# Fitting a nanobody to a loop between helices

How does a binder hold a surface that is part greasy and part polar? This site set a loop beside helices, mixing hydrocarbon side chains with charges and with backbone groups that water could satisfy just as well. The target was a stress-response A/B barrel domain-containing protein from Dikarya, and the binder was a nanobody. Every structure and binding outcome here was computed rather than measured.

Target: MVVIHIVLFQFQSGLATEVVDQACKSVLALKHRCIHPHTGNPYIVSFRGGKDHSPENKQHGISHGFVAEFESLADRDYYVSQDPVHLGLGKELDPLVEKVLVVDLTGDVV

Starting nanobody: QLQLVETGGGLVKPGGSLRLSCVVSGFTFDDAYLAWVRQAPGKELEWVSSIVTDYSYAYYEDSVKGRFTISTDNAKNTLYLQMSSLKPEDTAVYYCARRDLREDYDGRLHWGQGTQVTVSS

The predicted pose of the binder on its target:
Amino acid sequence: MVVIHIVLFQFQSGLATEVVDQACKSVLALKHRCIHPHTGNPYIVSFRGGKDHSPENKQHGISHGFVAEFESLADRDYYVSQDPVHLGLGKELDPLVEKVLVVDLTGDVV
Amino acid sequence: QLQLVETGGGLVKPGGSLRLSCVVSGFTFDDAYLAWVRQAPGKELEWVSSIVTDYSYAYYEDSVKGRFTISTDNAKNTLYLQMSSLKPEDTAVYYCARRDLREDYDGRLHWGQGTQVTVSS
């Protein structure tokens, strides 16, 4: 059952565009760099994201969104709790981000 | 040309120590997954330990934690496995393996030829 991991960022005001762009590139690179230690295989099925351009004015300060997919809860749990590439990036992003919203769901299950 | 060459295997008594080396040529050592995998007689391949270059995190299979240490020497393009407190059940052929983690390359896993470790009285 596919697990969908949604992350919404509000970056700190006053950051240079280059800093934000590099942070976003680093987030998208997680798809290739996050691997299972046992096999060395990437385990993130997809990782997409970008800058908001919604005209509805309901962003509440959010500037960027990212959507990842995992094949299992176990892969999502490893990513969140143990993967040093993900955890390391999280520490690097902390001073750059004002707000993070995270929602995880199972595809088409209500 | 890619080449991974393991050395340092041999015969050792229980409780002894060995250091395995894997020299990697034909690749940069940056942004790579590096692993030790072993195969005991009549058994399937078993992952032992791995490390991603550029990070301080190393991973170990439960039965080797506290006894084995994985490390790298980037100047020599060499992966190491320091093994101590060796047990007969550690007897196996030990392979090194590498995967390139750069997004613009085909990240296929590459293997060395292996080195025999025998732990026996």

Numbering ran sequentially along each chain, with no antibody scheme. At the outset, binder Y33, W47 and S50 hydrogen-bonded to the backbone of target P37, while binder D31 formed a salt bridge with target R33. Each step edited the incumbent, the best binder so far, and only an improvement was carried forward.

## Step 1: V52->F

For the V52->F variant, predicted binding improved greatly, and it became the incumbent. In CDR2, valine had touched only target I35, whereas phenylalanine also reached P37 and P84. Its broad nonpolar ring plausibly bridged loop and helix.

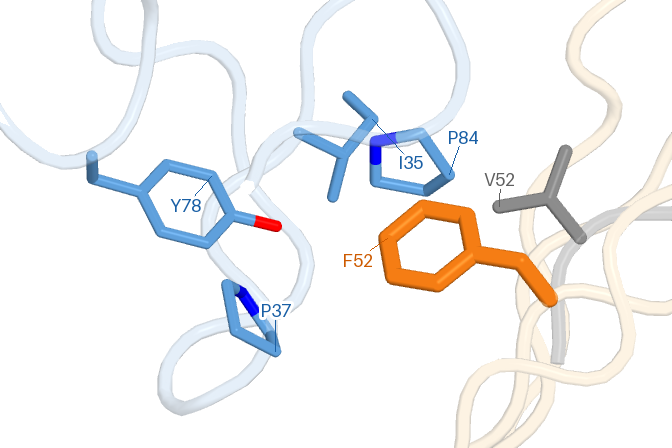
V52->F is shown with the old side chain gray, the new one orange, and target I35, P37, Y78 and P84 blue. The close-ups each come from a single predicted structure, whose polar contacts are dashed; the discussion ignores those that don't recur across predictions.

## Step 2: F52->Q/D106->E/L109->I

With F52->Q/D106->E/L109->I, predicted affinity fell. Glutamine only grazed target I35, P84 and V85. In CDR3, E106 met target H32, and I109 kept the contact with target G40. Losing the ring was a likely cost, though the edits were not separated.

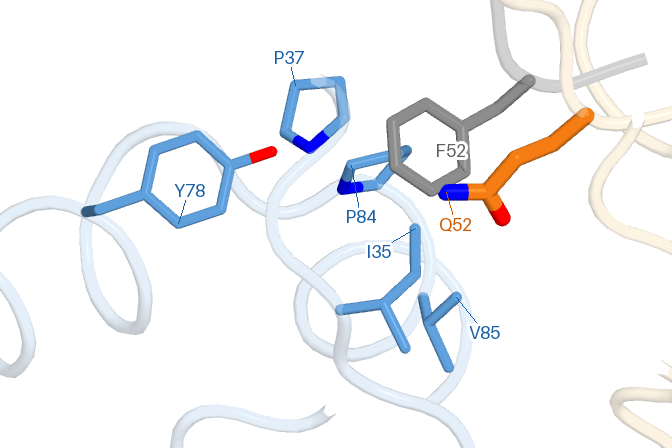
F52->Q is shown with target I35, P37, P84 and V85.

## Step 3: S50->R/L101->G

In silico, the S50->R/L101->G variant's affinity declined steeply, and no reliable binding arrangement emerged. Serine in CDR2 had bonded to the backbone of target P37, and leucine in CDR3 had rested against target R33 and I35. Crowding by arginine, loss of leucine's surface, or both could have been responsible.

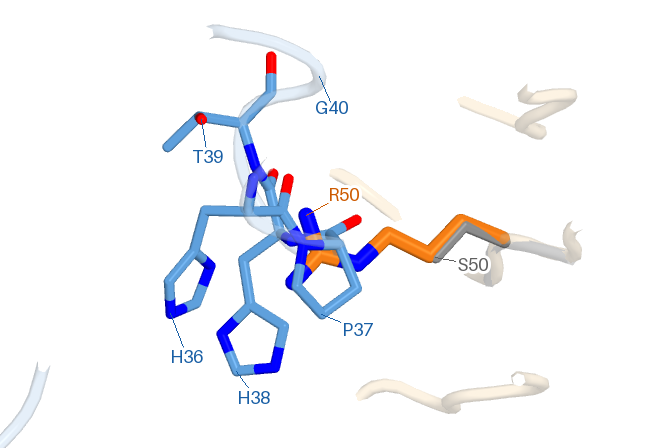
S50->R is overlaid on the earlier pose beside target H36 through G40.

## Step 4: D104->E

In the model, D104->E left the binder about as sticky as before. The longer CDR3 acid lay more fully against target H32, but binder R102 lost its backbone bond to that histidine, and binder E103 its bonds to target Q22 and S26. Gain and loss may have cancelled.

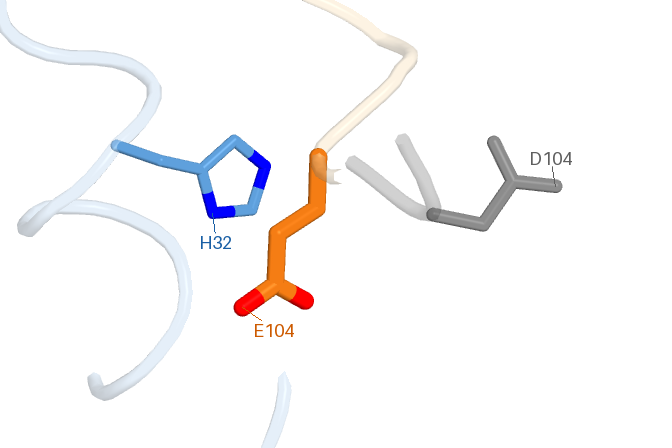
D104->E is shown near target H32, with the old binder laid onto the new pose.

## Step 5: F52->T

Relative to the incumbent, F52->T was predicted to bind worse. Threonine merely brushed target I35, apparently too short to reach the prolines. The binder shifted, gaining contacts through Y57 but losing the salt bridge from its D31 to target R33.

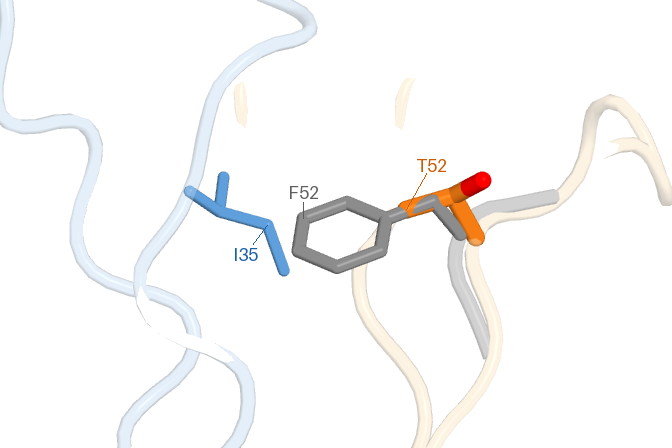
F52->T is shown near target I35, with the old binder laid onto the new pose.

## Step 6: D106->P

For D106->P, computed binding improved, giving a new incumbent. The CDR3 aspartate had made no lasting contact, whereas proline settled against target H32. Its ring offered a nonpolar surface and may also have stiffened the binder's loop.

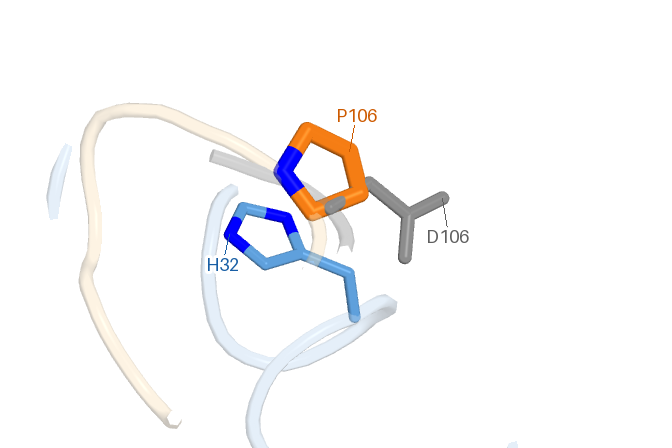
D106->P is shown with target H32.

## Step 7: Y105->E

With Y105->E, expected affinity stayed about where it was, so tyrosine remained. A glancing contact with target H32 became a hydrogen bond from this CDR3 residue's backbone. Such a bond replaces bonds to water, which may explain why it brought no clear gain.

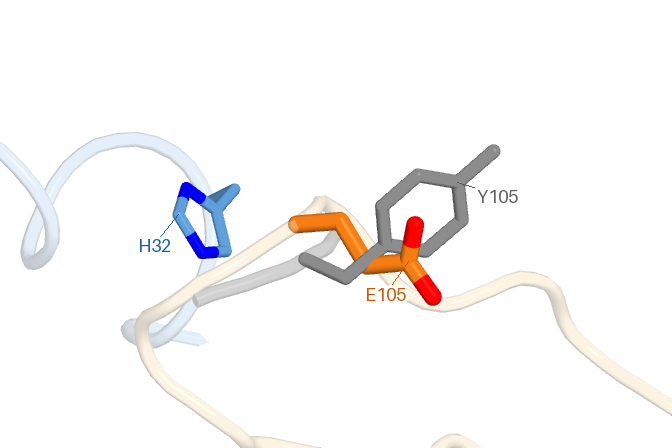
Y105->E is shown with target H32.

## Step 8: L109->N

L109->N was modelled to bind far more weakly, and the binder could not be placed with confidence. Leucine had lain against target G40. Glycine leaves its backbone open to close packing, which a shorter, polar asparagine probably supplied poorly.

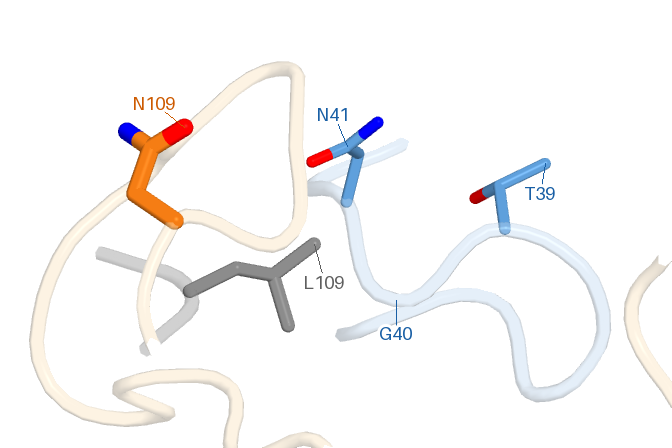
L109->N is overlaid on the earlier pose beside target T39, G40 and N41.

## Step 9: Y33->N

Y33->N made the binder much less sticky in the prediction, with no dependable pose. This CDR1 tyrosine had covered target I35, P37 and G40 while hydrogen-bonding to the backbone of P37 and G40. Asparagine presumably lacked the reach and surface to do both jobs.

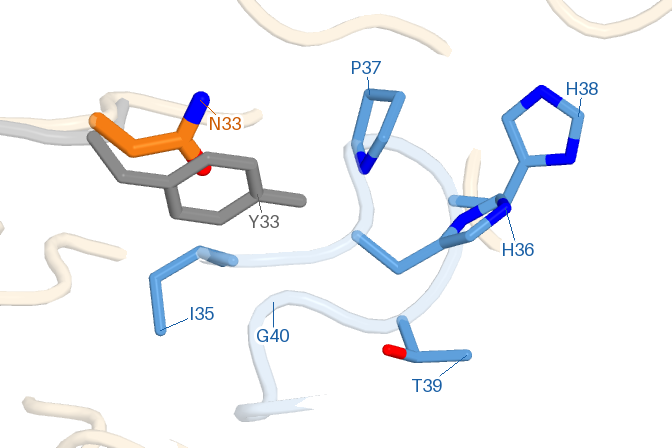
Y33->N is overlaid on the earlier pose beside target I35 through G40.

## Step 10: F52->L

Against the incumbent, F52->L was expected to bind far worse. Leucine kept target I35 but lost P37 and P84, and the binder moved. Greasiness alone thus seemed insufficient without the ring's shape, though the contacts did not explain the size of the drop.

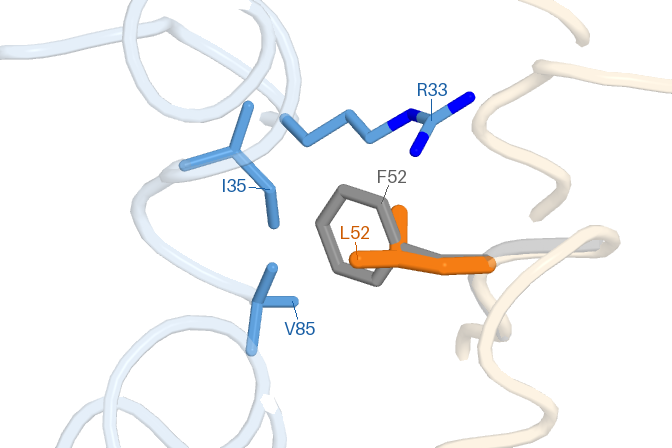
F52->L is shown near target R33, I35 and V85, with the old binder laid onto the new pose.

## Step 11: Y55->W/L101->F

For Y55->W/L101->F, predicted binding deteriorated sharply. Tryptophan in CDR2 retained tyrosine's contacts with target P84 and V85. Binder F101 kept its backbone bond to target R33, but its side chain left I35 for R33 and V85. Either larger residue may have fitted badly.

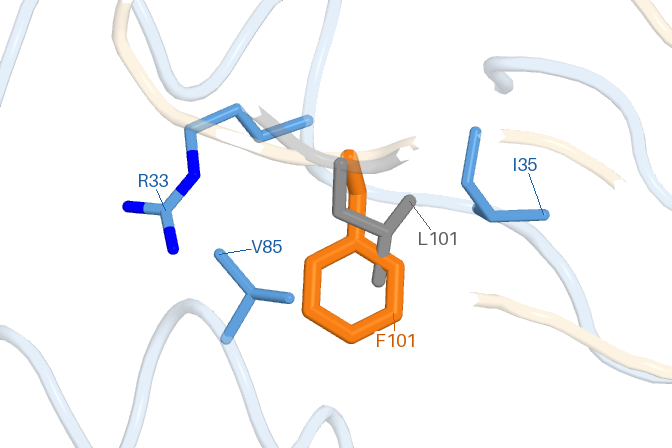
L101->F is shown with target R33, I35 and V85.

## Step 12: E103->I

With E103->I, computed affinity dropped. The CDR3 glutamate had hydrogen-bonded to target Q22 and S26 and paired with the charge of R33. Isoleucine lay along target K25, A29 and R33, but this packing apparently could not replace the carboxylate on so polar a helix face.

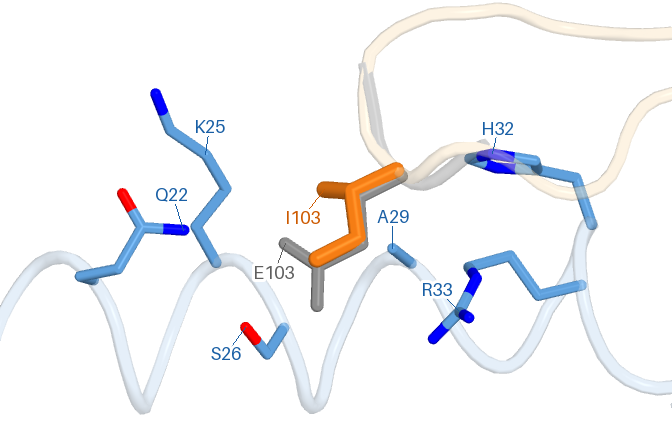
E103->I is shown with target Q22, K25, S26, A29 and R33.

## Step 13: S50->V

In silico, affinity for S50->V fell far below the incumbent's, and the pose became uncertain. Valine had no hydroxyl to offer the backbone of target P37, and its branch may have crowded the loop. This single edit suggested a need for something small and polar.

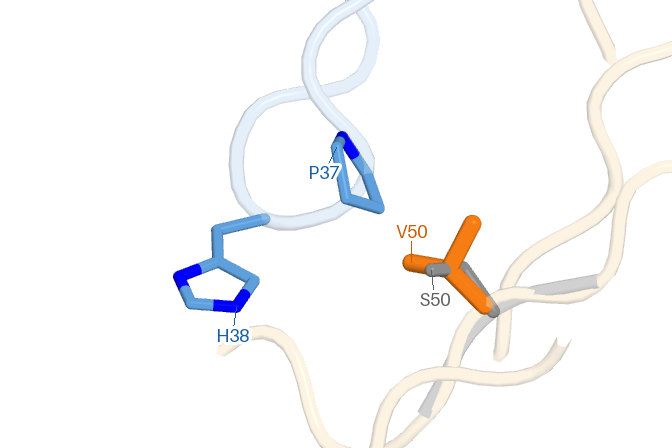
S50->V is overlaid on the earlier pose beside target P37 and H38.

## Step 14: L34->M

L34->M left the modelled binder about equally sticky and was not kept. Neither side chain at this CDR1 position steadily touched the target, which fitted the result, although binder Y59 lost contact with target Y78.

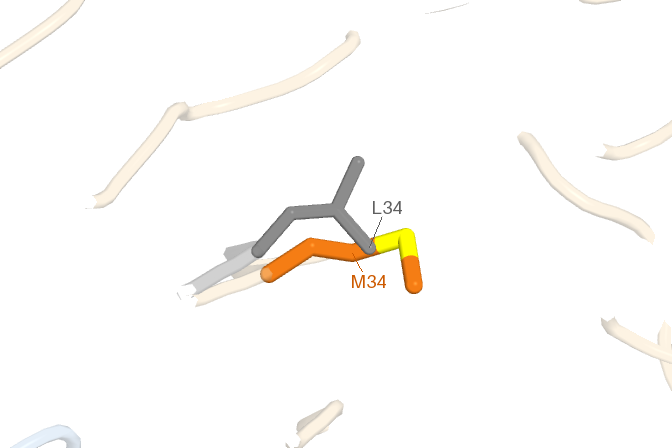
L34->M is shown with no target residue close enough to draw.

## Step 15: L101->N

Compared with the incumbent, L101->N was predicted to bind less well. Asparagine added hydrogen bonds to target R33 but gave up I35. Binder D31 also lost its salt bridge, and binder Y33 part of its hold on the loop. The new bonds seemingly did not repay those losses.

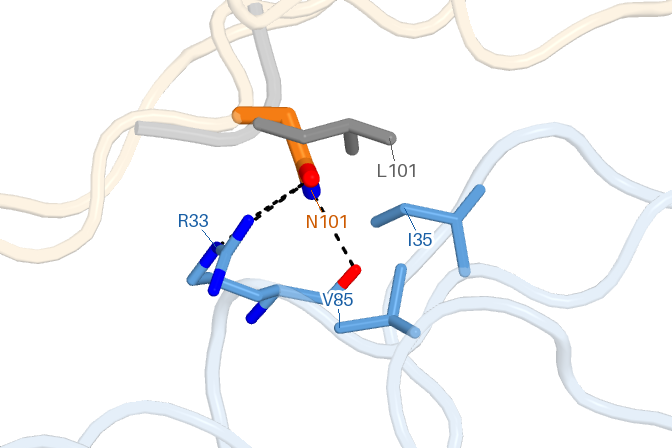
L101->N is shown with target R33, I35 and V85.

## Step 16: R99->D

For R99->D, computed binding worsened greatly, leaving no trustworthy placement. The CDR3 arginine had leaned on target I35 and hydrogen-bonded to N41 and the backbone of G40. Short, negative aspartate probably could neither span that distance nor donate such bonds.

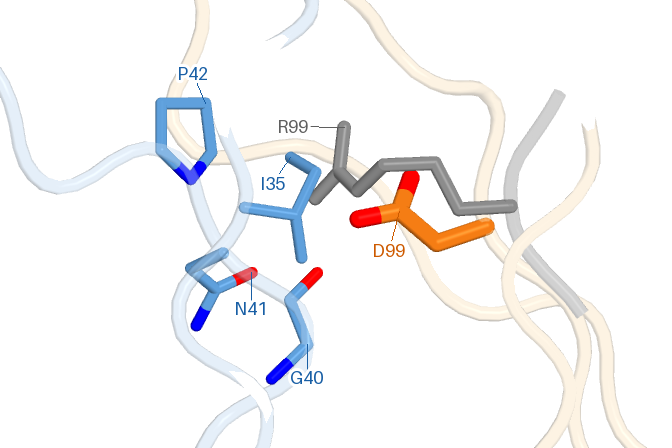
R99->D is overlaid on the earlier pose beside target I35, G40, N41 and P42.

## Step 17: F52->Y/R102->S/P106->D

With F52->Y/R102->S/P106->D, expected affinity fell. Tyrosine bonded to the backbone of target I35 but left P37, and binder Y33 lost its bonds to the loop. In CDR3, S102 only skimmed target H32, and D106 gave up proline's contact there. Undoing an earlier gain plausibly contributed, but no edit could be singled out.

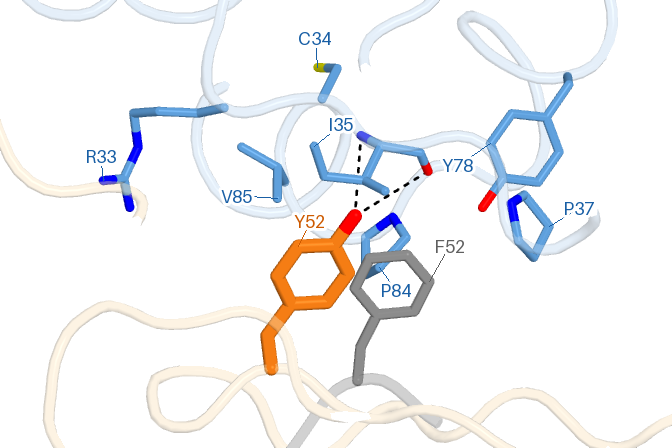
F52->Y is shown with target I35, P37, P84 and V85.

## Step 18: D54->R/Y57->V

In silico, D54->R/Y57->V improved on the incumbent's affinity, and both CDR2 edits were kept. Where aspartate had lacked a steady partner, arginine formed a salt bridge with target E92, despite the nearby positive charge of target R33. Valine preserved tyrosine's contact with target P84. The bridge was a tempting explanation, but neither edit was tested alone.

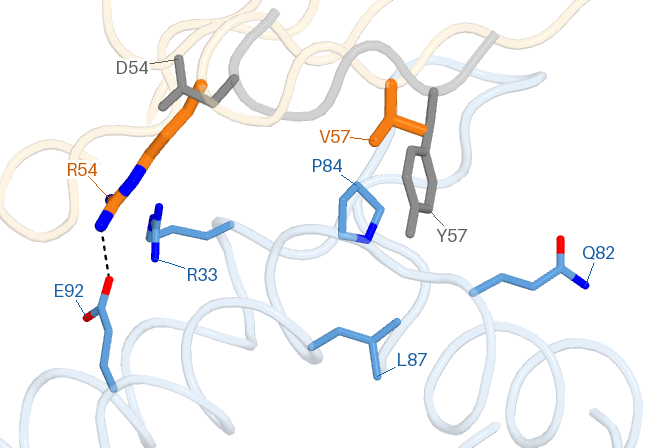
D54->R/Y57->V is shown with target R33, Q82, P84, L87 and E92.

## Step 19: F29->L/R102->S/Y105->E

F29->L/R102->S/Y105->E rendered the binder stickier in the prediction, and this variant became the incumbent. Position 29 in CDR1 still had no steady target contact, S102 kept arginine's backbone bond to target H32, and E105 grazed that histidine as tyrosine had. These contacts did not explain the gain.

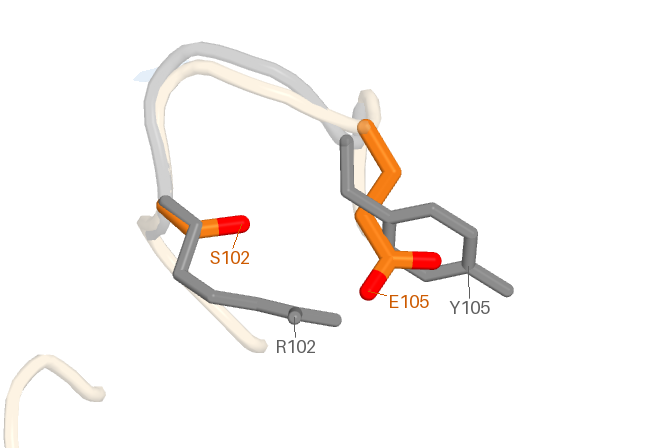
R102->S/Y105->E is shown with no target residue close enough to draw.

## What the predictions favored

The best design carried F29->L/V52->F/D54->R/Y57->V/R102->S/Y105->E/D106->P and was predicted to bind far better than the start, with a confidently modelled interface.

Final nanobody: QLQLVETGGGLVKPGGSLRLSCVVSGFTLDDAYLAWVRQAPGKELEWVSSIFTRYSVAYYEDSVKGRFTISTDNAKNTLYLQMSSLKPEDTAVYYCARRDLSEDEPGRLHWGQGTQVTVSS

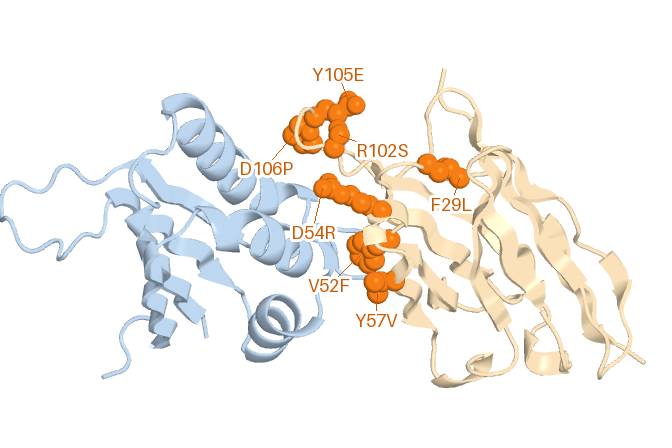
The final complex shows the target in pale blue, the binder in pale orange, and side chains changed from the start as orange spheres.

So what did this target want? Around its loop, from I35 to P42, the predictions favored close packing combined with hydrogen bonds to the backbone. On the binder, that meant tyrosine at 33, a small hydroxyl at 50, arginine's long donor side chain at 99, and leucines at 101 and 109. Phenylalanine at 52 served best to span target I35, P37 and P84.

Along the helices, they favored binder glutamate at 103 facing target Q22 and S26, and proline at 106 against target H32. Binder arginine at 54, facing target E92, was favored together with valine at 57.

The changes to avoid in the binder, by these predictions, were smaller side chains at 52, added bulk without a hydroxyl at 50, asparagine at 33, 101 or 109, charge reversal at 99, and hydrocarbon in place of the acid at 103.